# Substitutions in a nanobody against a SirB1 domain protein

The target is Protein SirB1 N-terminal domain-containing protein, from Actinomycetota.

Target sequence: MSECMRSEVHGAKSSGSTIRRVGSSTRDSAWAKRRFLDEVSAGGDIALDELAILLPAAIGAVREVDLVGGLTRLDEMAVRVEIPTFAGVCRALFSADFGLRGHRDDYYDPNNSFIETVLDTGRGIPISLSVIAIEVGRRVGVDIVGVGMPGHFLIAERPDTGIIPELFADPFHGDALLDRRGCADLFARLLGAAQQFDVRFLAVTPPMSIVERMLNNLKAIYLRNGDLARLRGVMSLRAAFPGLGRAESDEFRRLMAPFN

Starting nanobody, numbered sequentially rather than by an antibody scheme: EVQLLESGGGEVQPGGSLRLSCAASGFTFSRSRLSWYRQAPGKQREWVSTIYLSGLTKYAESVKGRFTISRDNAKNTLYLQMSSLRAEDTAVYYCATIVRYGTRLSSYLKQYWGQGTLVTVKP

Predicted structure:
């Protein structure tokens, strides 16, 4: 850490990050699981970025993780945001510099839930794209929140009052901004005009609920794919959330439905 | 409970150097981006520099090449090394951070400011 503060040629760095210690920061799946569980149990500030980066190793989907490297990638994106506003972050991430978008052809690939894979491929699912936006927003001082609309996941600018935002974006489909009516139109398009929209569907989803929803998504995917080892990994993390341990068998039926 | 305390300001001749410090407590320093801002008399507060979690840095055009931001996570301290100072650098300098707090049911993002330290570059 401290080496990048100075530089030098020996650290030519500073802004360049040329002395990142990729190999020295790599930790195995067991370490990632322990760190994930410790963070879920902790109070105070919430490390959504760390939980999202740890996730594939913590469930055994990959053998190792470089947490510092993953955090650095999010910082590198943040440095490239020209205008630190909700619209500016959305434009940088989903249109201009990075072009992140939905993976429409292979929606149920578990890799689309892993934010470093999303950064590698440029393609993700609504919730993984939203986590990237939330954490890049935090780095540039823009309070971006998640919105768990039924059948989909959005981001929004935190409202000045109340719990229902006024300004939204849909990272899966691009950088276009939506108001509440735009969200209702999107809901009708995705779920059908007969489904009744309720503005309460647009309430802010806090970071720990985002993580839980990511785990729910992965549980459903691994059940669908028949990957029992990764399924067990996901269920072991879910058991650390309040009220989920006894509910695992009941949750089985709900996880057969598509989710974000 | 979050505290940011700047020090190191003072009077300096044009072309001189100063190092500002910001001692921080009450939050997880290593998980926060940190910034310097400044406010000259009669002007709006303006952004000077930011250092991110990884140590990556960004600077306002007016200070590039003259100012260096750095952080020491072991000491919970943010620094601004200023060199080649000019009269227009005269301002109160503030450190700032953004902290995410929350429970499992809620969260919020809050910006905190220090009290400031005065830098005066004599004519």
């Amino acid at each position: 850490m401290s080496e990048c503060m100075r530089s030098e040629v020996h650290g030519a760095k500073s802004s360049g990050s040329t002395i990142r210690r990729v190999g020295s920061s790599t930790r195995d799946s067991a370490w990632a699981k322990r760190r994930f569980l410790d963070e879920v149990s902790a109070g105070g500030d919430i490390a959504l970025d760390e939980l999202a980066i740890l996730l594939p190793a913590a469930i055994g989907a990959v053998r190792e993780v470089d947490l510092v490297g993953g955090l650095t990638r999010l910082d590198e994106m943040a440095v490239r945001v020209e205008i630190p506003t909700f619209a500016g972050v959305c434009r940088a991430l989903f249109s201009a510099d990075f072009g992140l978008r939905g993976h429409r052809d292979d929606y149920y690939d578990p890799n689309n839930s892993f934010i470093e894979t999303v950064l590698d491929t440029g393609r993700g699912i609504p919730i993984s794209l939203s986590v990237i936006a939330i954490e890049v927003g935090r780095r540039v001082g823009v309070d971006i929140v998640g919105v768990g609309m039924p059948g989909h996941f959005l981001i929004a600018e935190r409202p000045d009052t109340g719990i229902i935002p006024e300004l939204f974006a849909d990272p899966f489909h691009g950088d276009a901004l939506l108001d509440r009516r735009g969200c209702a139109d999107l809901f009708a398009r995705l779920l059908g005009a007969a489904q009744q929209f309720d503005v309460r569907f647009l309430a802010v989803t806090p970071p720990m609920s985002i993580v839980e929803r990511m785990l729910n998504n992965l549980k459903a995917i691994y059940l669908r794919n028949g990957d029992l080892a990764r399924l067990r990994g996901v269920m072991s993390l879910r058991a650390a959330f309040p009220g989920l341990g006894r509910a695992e068998s009941d949750e089985f039926r709900r996880l057969m439905a598509p989710f974000n | 409970e979050v505290q940011l305390l700047e020090s190191g300001g003072g009077e300096v001749q044009p072309g001189g150097s100063l190092r500002l410090s910001c001692a921080a407590s009450g939050f997880t320093f290593s998980r926060s981006r940190l910034s310097w801002y400044r406010q000259a008399p009669g002007k709006q507060r303006e952004w000077v520099s930011t250092i991110y979690l990884s140590g990556l840095t960004k600077y306002a055009e007016s200070v590039k090449g003259r100012f260096t931001i750095s952080r020491d996570n072991a000491k919970n301290t943010l620094y601004l090394q200023m060199s080649s100072l000019r009269a227009e650098d005269t301002a109160v300098y503030y450190c700032a951070t953004i902290v995410r707090y929350g429970t499992r049911l809620s969260s919020y993002l809050k910006q905190y400011w220090g009290q400031g330290t005065l830098v005066t570059v004599k004519p």

Every structure and every statement about binding here comes from computational prediction, not from measurement.

## Y52→K/L105→V/S106→T

The first candidate combines Y52→K in CDR2 with L105→V/S106→T in CDR3, and the result is a large predicted loss. In the starting design, Y52 lies against target D75, V79 and R139, while L105 and S106 only graze target P206. The candidate cannot be placed reliably on the target. Trading an aromatic ring for a positive charge beside target R139 is a plausible cause, but the substitutions are not tested separately.

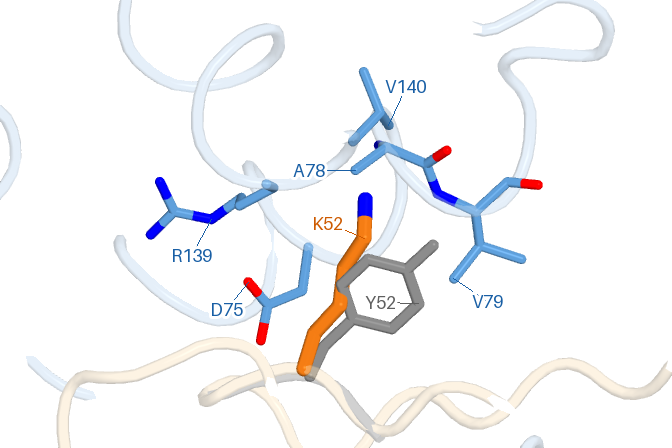
Y52→K laid onto the earlier pose, with the old side chain gray, the new one orange, and target D75, A78, V79, R139 and V140 blue. Only one of the repeated predictions is pictured each time, with dashes for its possible hydrogen bonds; a bond that most other predictions lack is treated as absent in the text.

## L56→H

With L56→H in CDR2, the nanobody is predicted to bind far worse than the starting design. Leucine rests on a target helix at D75, E76 and V79, whereas histidine yields no dependable pose. Its polar ring may fit poorly where an aliphatic side chain sat.

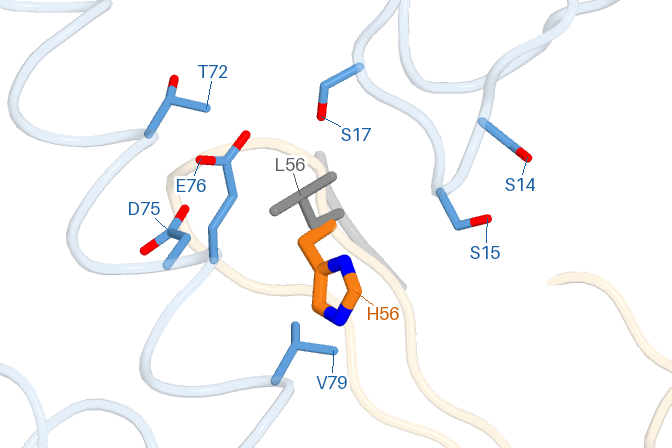
L56→H laid onto the earlier pose, near target T72, D75, E76 and V79.

## R33→W

The predicted effect of R33→W in CDR1 is negative. Arginine lies against target R139 and hydrogen-bonds to its backbone. Tryptophan contacts target R138 and R139 without that bond, and the pose shifts. Binder R100 reaches target D45, but binder R31 loses its backbone hydrogen bond to target R138, and binder L56 leaves target V79. The bulky ring apparently disturbs more than it adds.

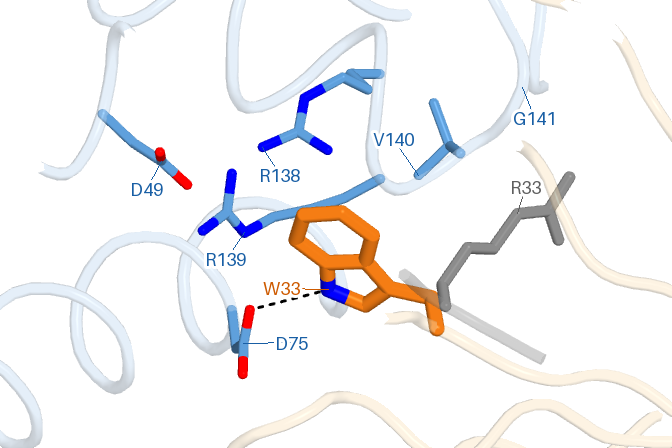
R33→W beside target R138, R139, V140 and G141.

## R31→K

Substituting R31→K in CDR1 brings a large predicted loss. Arginine forms salt bridges with target E39 and E50, rests on A47, and makes a backbone hydrogen bond to R138. No reliable pose emerges with lysine. Since the charge is retained, the site probably depends on the reach and hydrogen-bonding geometry of the guanidinium group. The starting sequence remains the working design.

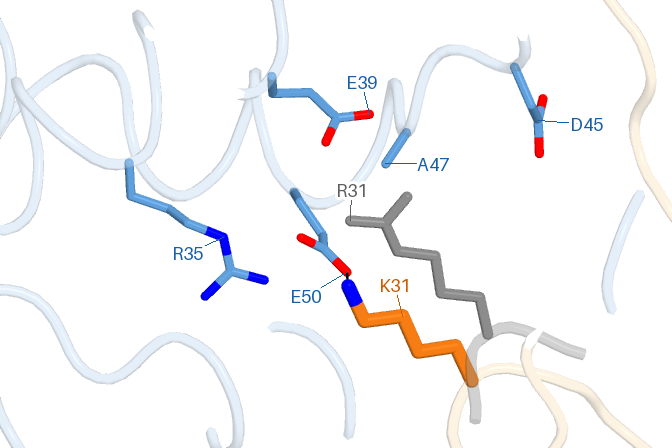
R31→K among target R35, E39, D45, A47 and E50.

## Y108→T

Y108→T in CDR3 gives a large predicted gain. Tyrosine only brushes target R158, while threonine settles against it in a shifted pose. Binder R100 gives up target E135 and its packing against R138 for contact with D45 and a salt bridge with D143, although it nears the like charge of R158. Binder S107 leaves target P207. The smaller side chain may let the loop seat better, and this candidate becomes the working design.

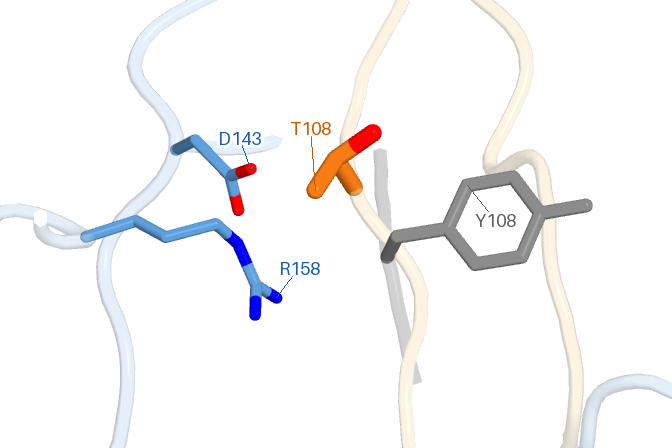
Y108→T beside target D143 and R158.

## L56→T/T103→Y/T108→D

Combining L56→T in CDR2 with T103→Y/T108→D in CDR3 has a strongly negative predicted effect. In the working design, L56 covers target D75, E76 and V79, T108 meets target R158, and T103 has no stable partner. The candidate has no trustworthy pose. Added polarity at position 56 or an aspartate near target D143 could be responsible, but neither is isolated.

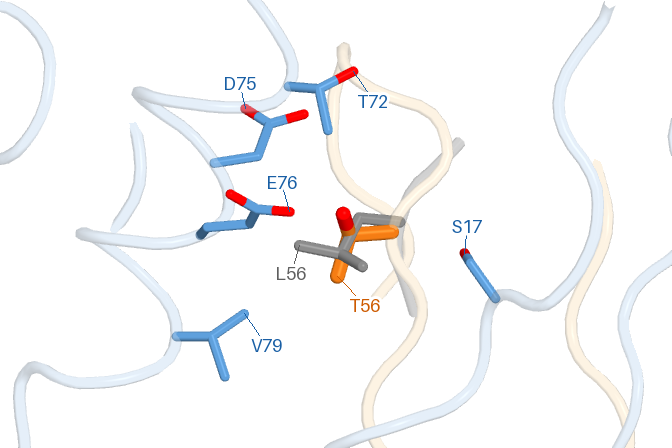
L56→T laid onto the earlier pose, near target T72, D75, E76 and V79.

## L56→P

The candidate carrying L56→P in CDR2 is predicted to bind better. Proline keeps the contacts with target D75 and E76 while releasing V79. Elsewhere, binder K58 gains a hydrogen bond to the backbone of target V81, and binder T108 gains one to target D143. Unlike histidine, proline is compact and nonpolar, and its restricted backbone may hold the loop in a useful shape. It joins the working design.

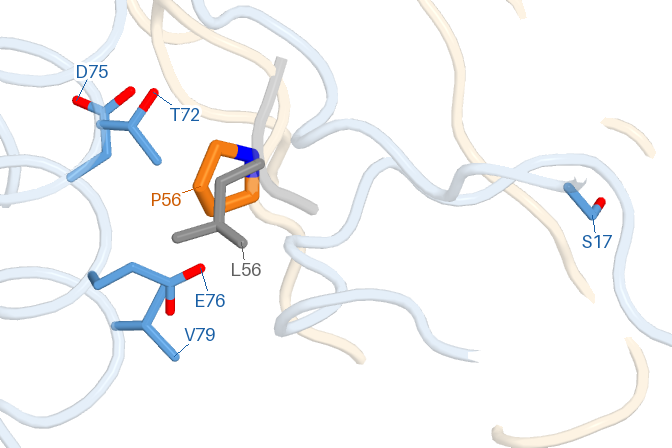
L56→P beside target T72, D75, E76 and V79.

## S32→Y/R33→A/S54→Q

A predicted gain follows from S32→Y/R33→A in CDR1 together with S54→Q in CDR2. Where S32 has no steady contact, Y32 hydrogen-bonds to target D45. A33 gives up the bond to the backbone of target R139. Q54 loses serine's side-chain hydrogen bonds to target T72 and D75, but keeps the backbone bond to D75 and extends its packing to L71. Binder R100 also loses its salt bridge with target D143.

The new contacts seem to outweigh those lost, although the credit belongs to the set as a whole. All three substitutions enter the working design.

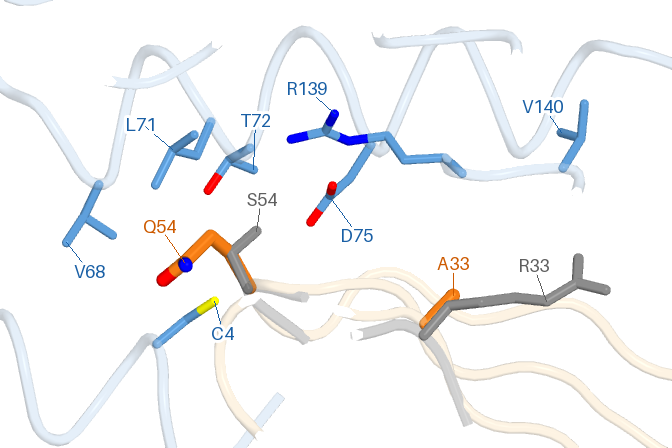
S54→Q and R33→A, with target L71, T72, D75 and R139.

## Q54→I

Q54→I in CDR2 leaves predicted binding about the same. Isoleucine retains the contacts with target L71 and T72 and the backbone hydrogen bond to D75, and it also reaches V68. The glutamine amide therefore seems dispensable, yet extra hydrophobic contact brings no clear benefit. The working design keeps Q54.

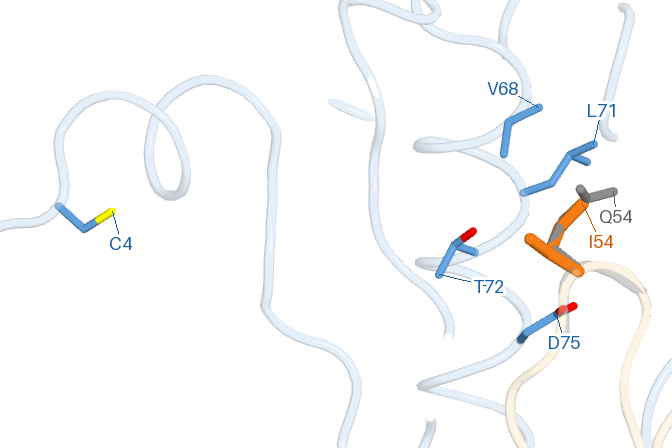
Q54→I beside target V68, L71, T72 and D75.

## G55→I

For G55→I in CDR2, the predicted loss is large. Glycine lies just within reach of target D75. Isoleucine meets target E76, but the pose moves and binder P56 loses its hold on target D75 and E76. This turn probably needs glycine's small size or backbone freedom, and G55 stays.

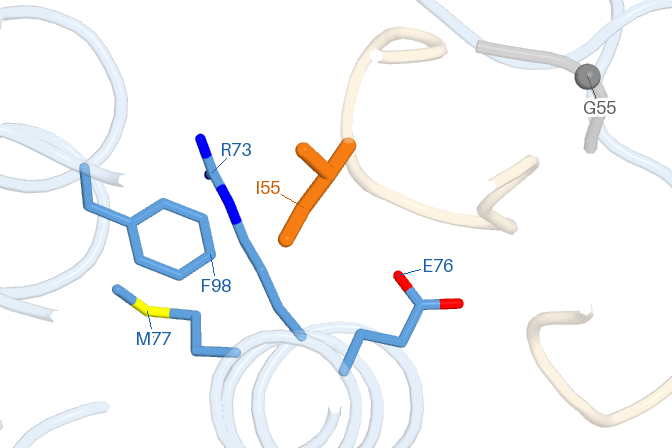
G55→I with the old binder laid onto the new pose, near target R73, E76, M77 and F98.

## R104→S

The predicted effect of R104→S in CDR3 is roughly neutral. Arginine hydrogen-bonds to the target backbone at E39, V40, A42 and G44 and lies against G43, G44 and I46. Serine merely skims target P206. Binder T108 also loses its packing against target R158, while binder R100 regains the salt bridge with target D143. Either that bridge compensates, or the arginine network contributes less than its appearance suggests. R104 is retained.

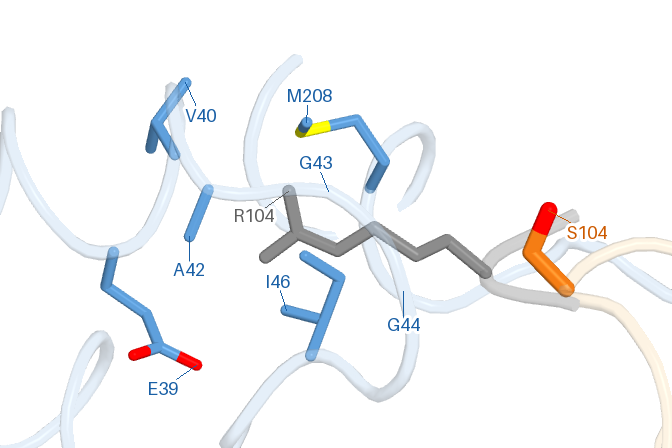
R104→S with target E39, V40, A42, G43, G44 and I46.

## Y52→F/T57→V/R104→K

Y52→F/T57→V in CDR2, joined by R104→K in CDR3, is predicted to bind about as well as the working design. Phenylalanine preserves tyrosine's contacts with target D75, A78, V79 and R139 and adds V140, suggesting that the ring matters more than the hydroxyl. Either residue at position 57 only grazes target V79. Lysine loses the arginine network and has just a faint contact with target G44. Offsetting effects remain possible, and none of these substitutions is carried forward.

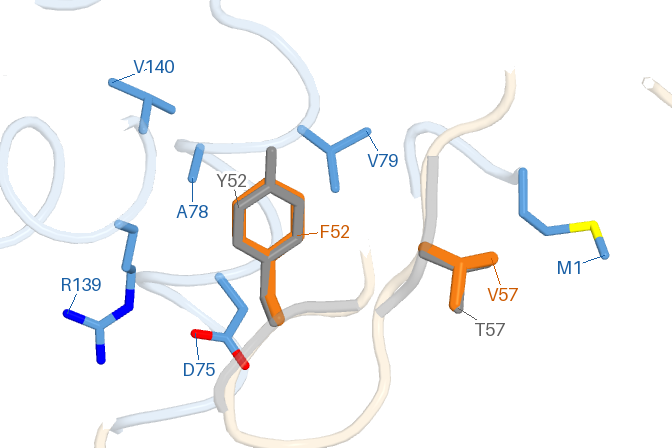
Y52→F and T57→V near target D75, A78, V79, R139 and V140.

## Q54→R/R100→Q/R104→Y

Q54→R in CDR2 with R100→Q/R104→Y in CDR3 produces a predicted loss. R54 keeps glutamine's contacts and adds target V68. Y104 leaves arginine's site for target R158 and the stretch from V204 to P207. In the working design, R100 forms salt bridges with target D45 and E135 and hydrogen-bonds to the backbone of I46, and Q100 loses all of these. Binder R31 also exchanges target E39 for D49. Removing the charge at position 100 is a reasonable explanation, though this candidate cannot establish it.

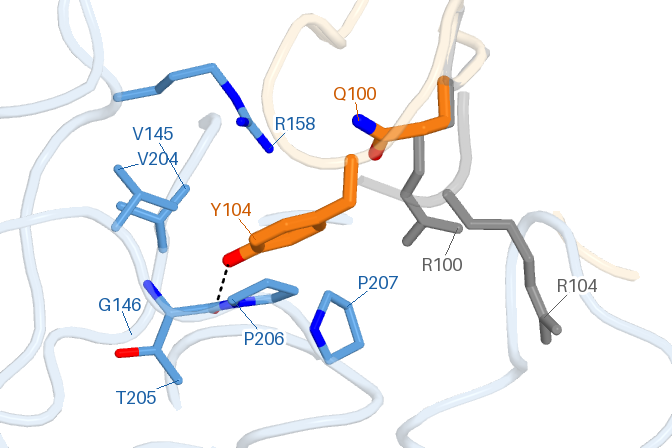
R104→Y and R100→Q with the old binder laid onto the new pose, showing target R158, V204, T205, P206 and P207.

## R100→K

With R100→K in CDR3, predicted binding is essentially unchanged. Lysine keeps the salt bridge with target D45 and the hydrogen bond to the backbone of I46, while losing the bridge to E135. In contrast to position 31, this position seems content with either positive side chain. The working design keeps arginine.

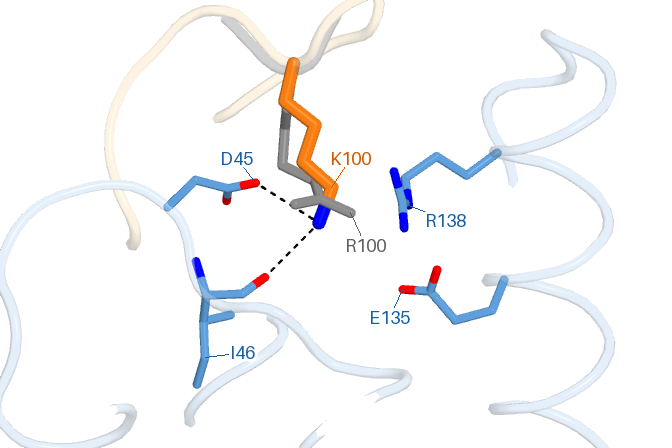
R100→K among target D45, I46, E135 and R138.

## L53→W

The L53→W candidate, altered in CDR2, is predicted to bind far worse. Leucine rests against target R139 and makes a backbone hydrogen bond to D75. In a shifted pose, tryptophan instead contacts target R73, M77 and L119 and bonds to the backbone of L119. The indole is probably too large for the original site, and the substitution is not kept.

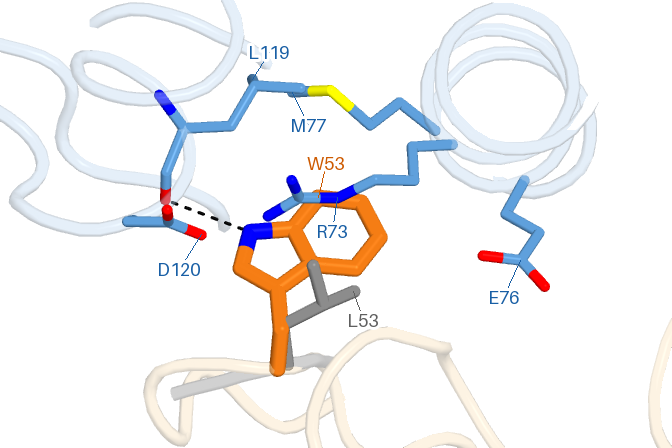
L53→W with the old binder laid onto the new pose, near target R73, E76, M77, L119 and D120.

## The final design: S32→Y/R33→A/S54→Q/L56→P/Y108→T

The best design overall carries these five substitutions. It has a confidently modelled interface and is predicted to bind far better than the starting nanobody.

Final sequence: EVQLLESGGGEVQPGGSLRLSCAASGFTFSRYALSWYRQAPGKQREWVSTIYLQGPTKYAESVKGRFTISRDNAKNTLYLQMSSLRAEDTAVYYCATIVRYGTRLSSTLKQYWGQGTLVTVKP

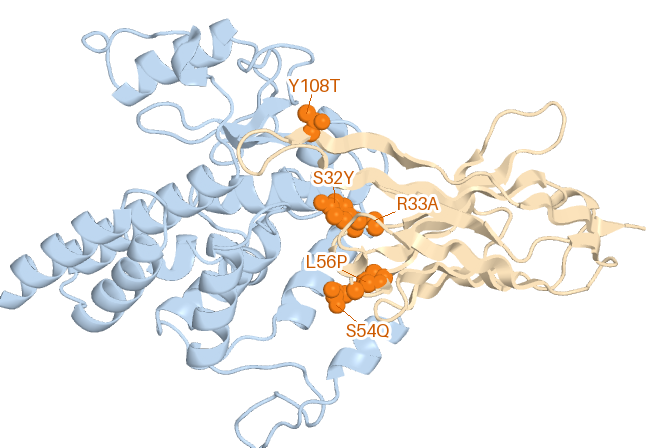
The final complex, with the target pale blue, the binder pale orange, and the side chains that differ from the start as orange spheres.

## What this target wants from a binder

In CDR1, the predictions favor arginine at position 31, bridging target E39 and E50. Y32, which reaches target D45, is favored as part of a set with A33 and Q54.

Against the target helices bearing D75 and R139, they favor a closely fitted CDR2: an aromatic ring at 52, leucine at 53, glycine at 55 and proline at 56. Position 54 accepts glutamine or isoleucine.

In CDR3, the models prefer threonine to tyrosine at 108, beside target R158, and appear to favor a positive charge at 100, near target D45. Position 104 tolerates replacement despite its extensive contacts.

The predictions argue against lysine at 31, histidine at 56, and added bulk at 33, 53 or 55, where larger side chains make new contacts but displace the pose. Lysine at 52, threonine at 56, glutamine at 100 and aspartate at 108 are also suspect, although each appears only alongside other substitutions.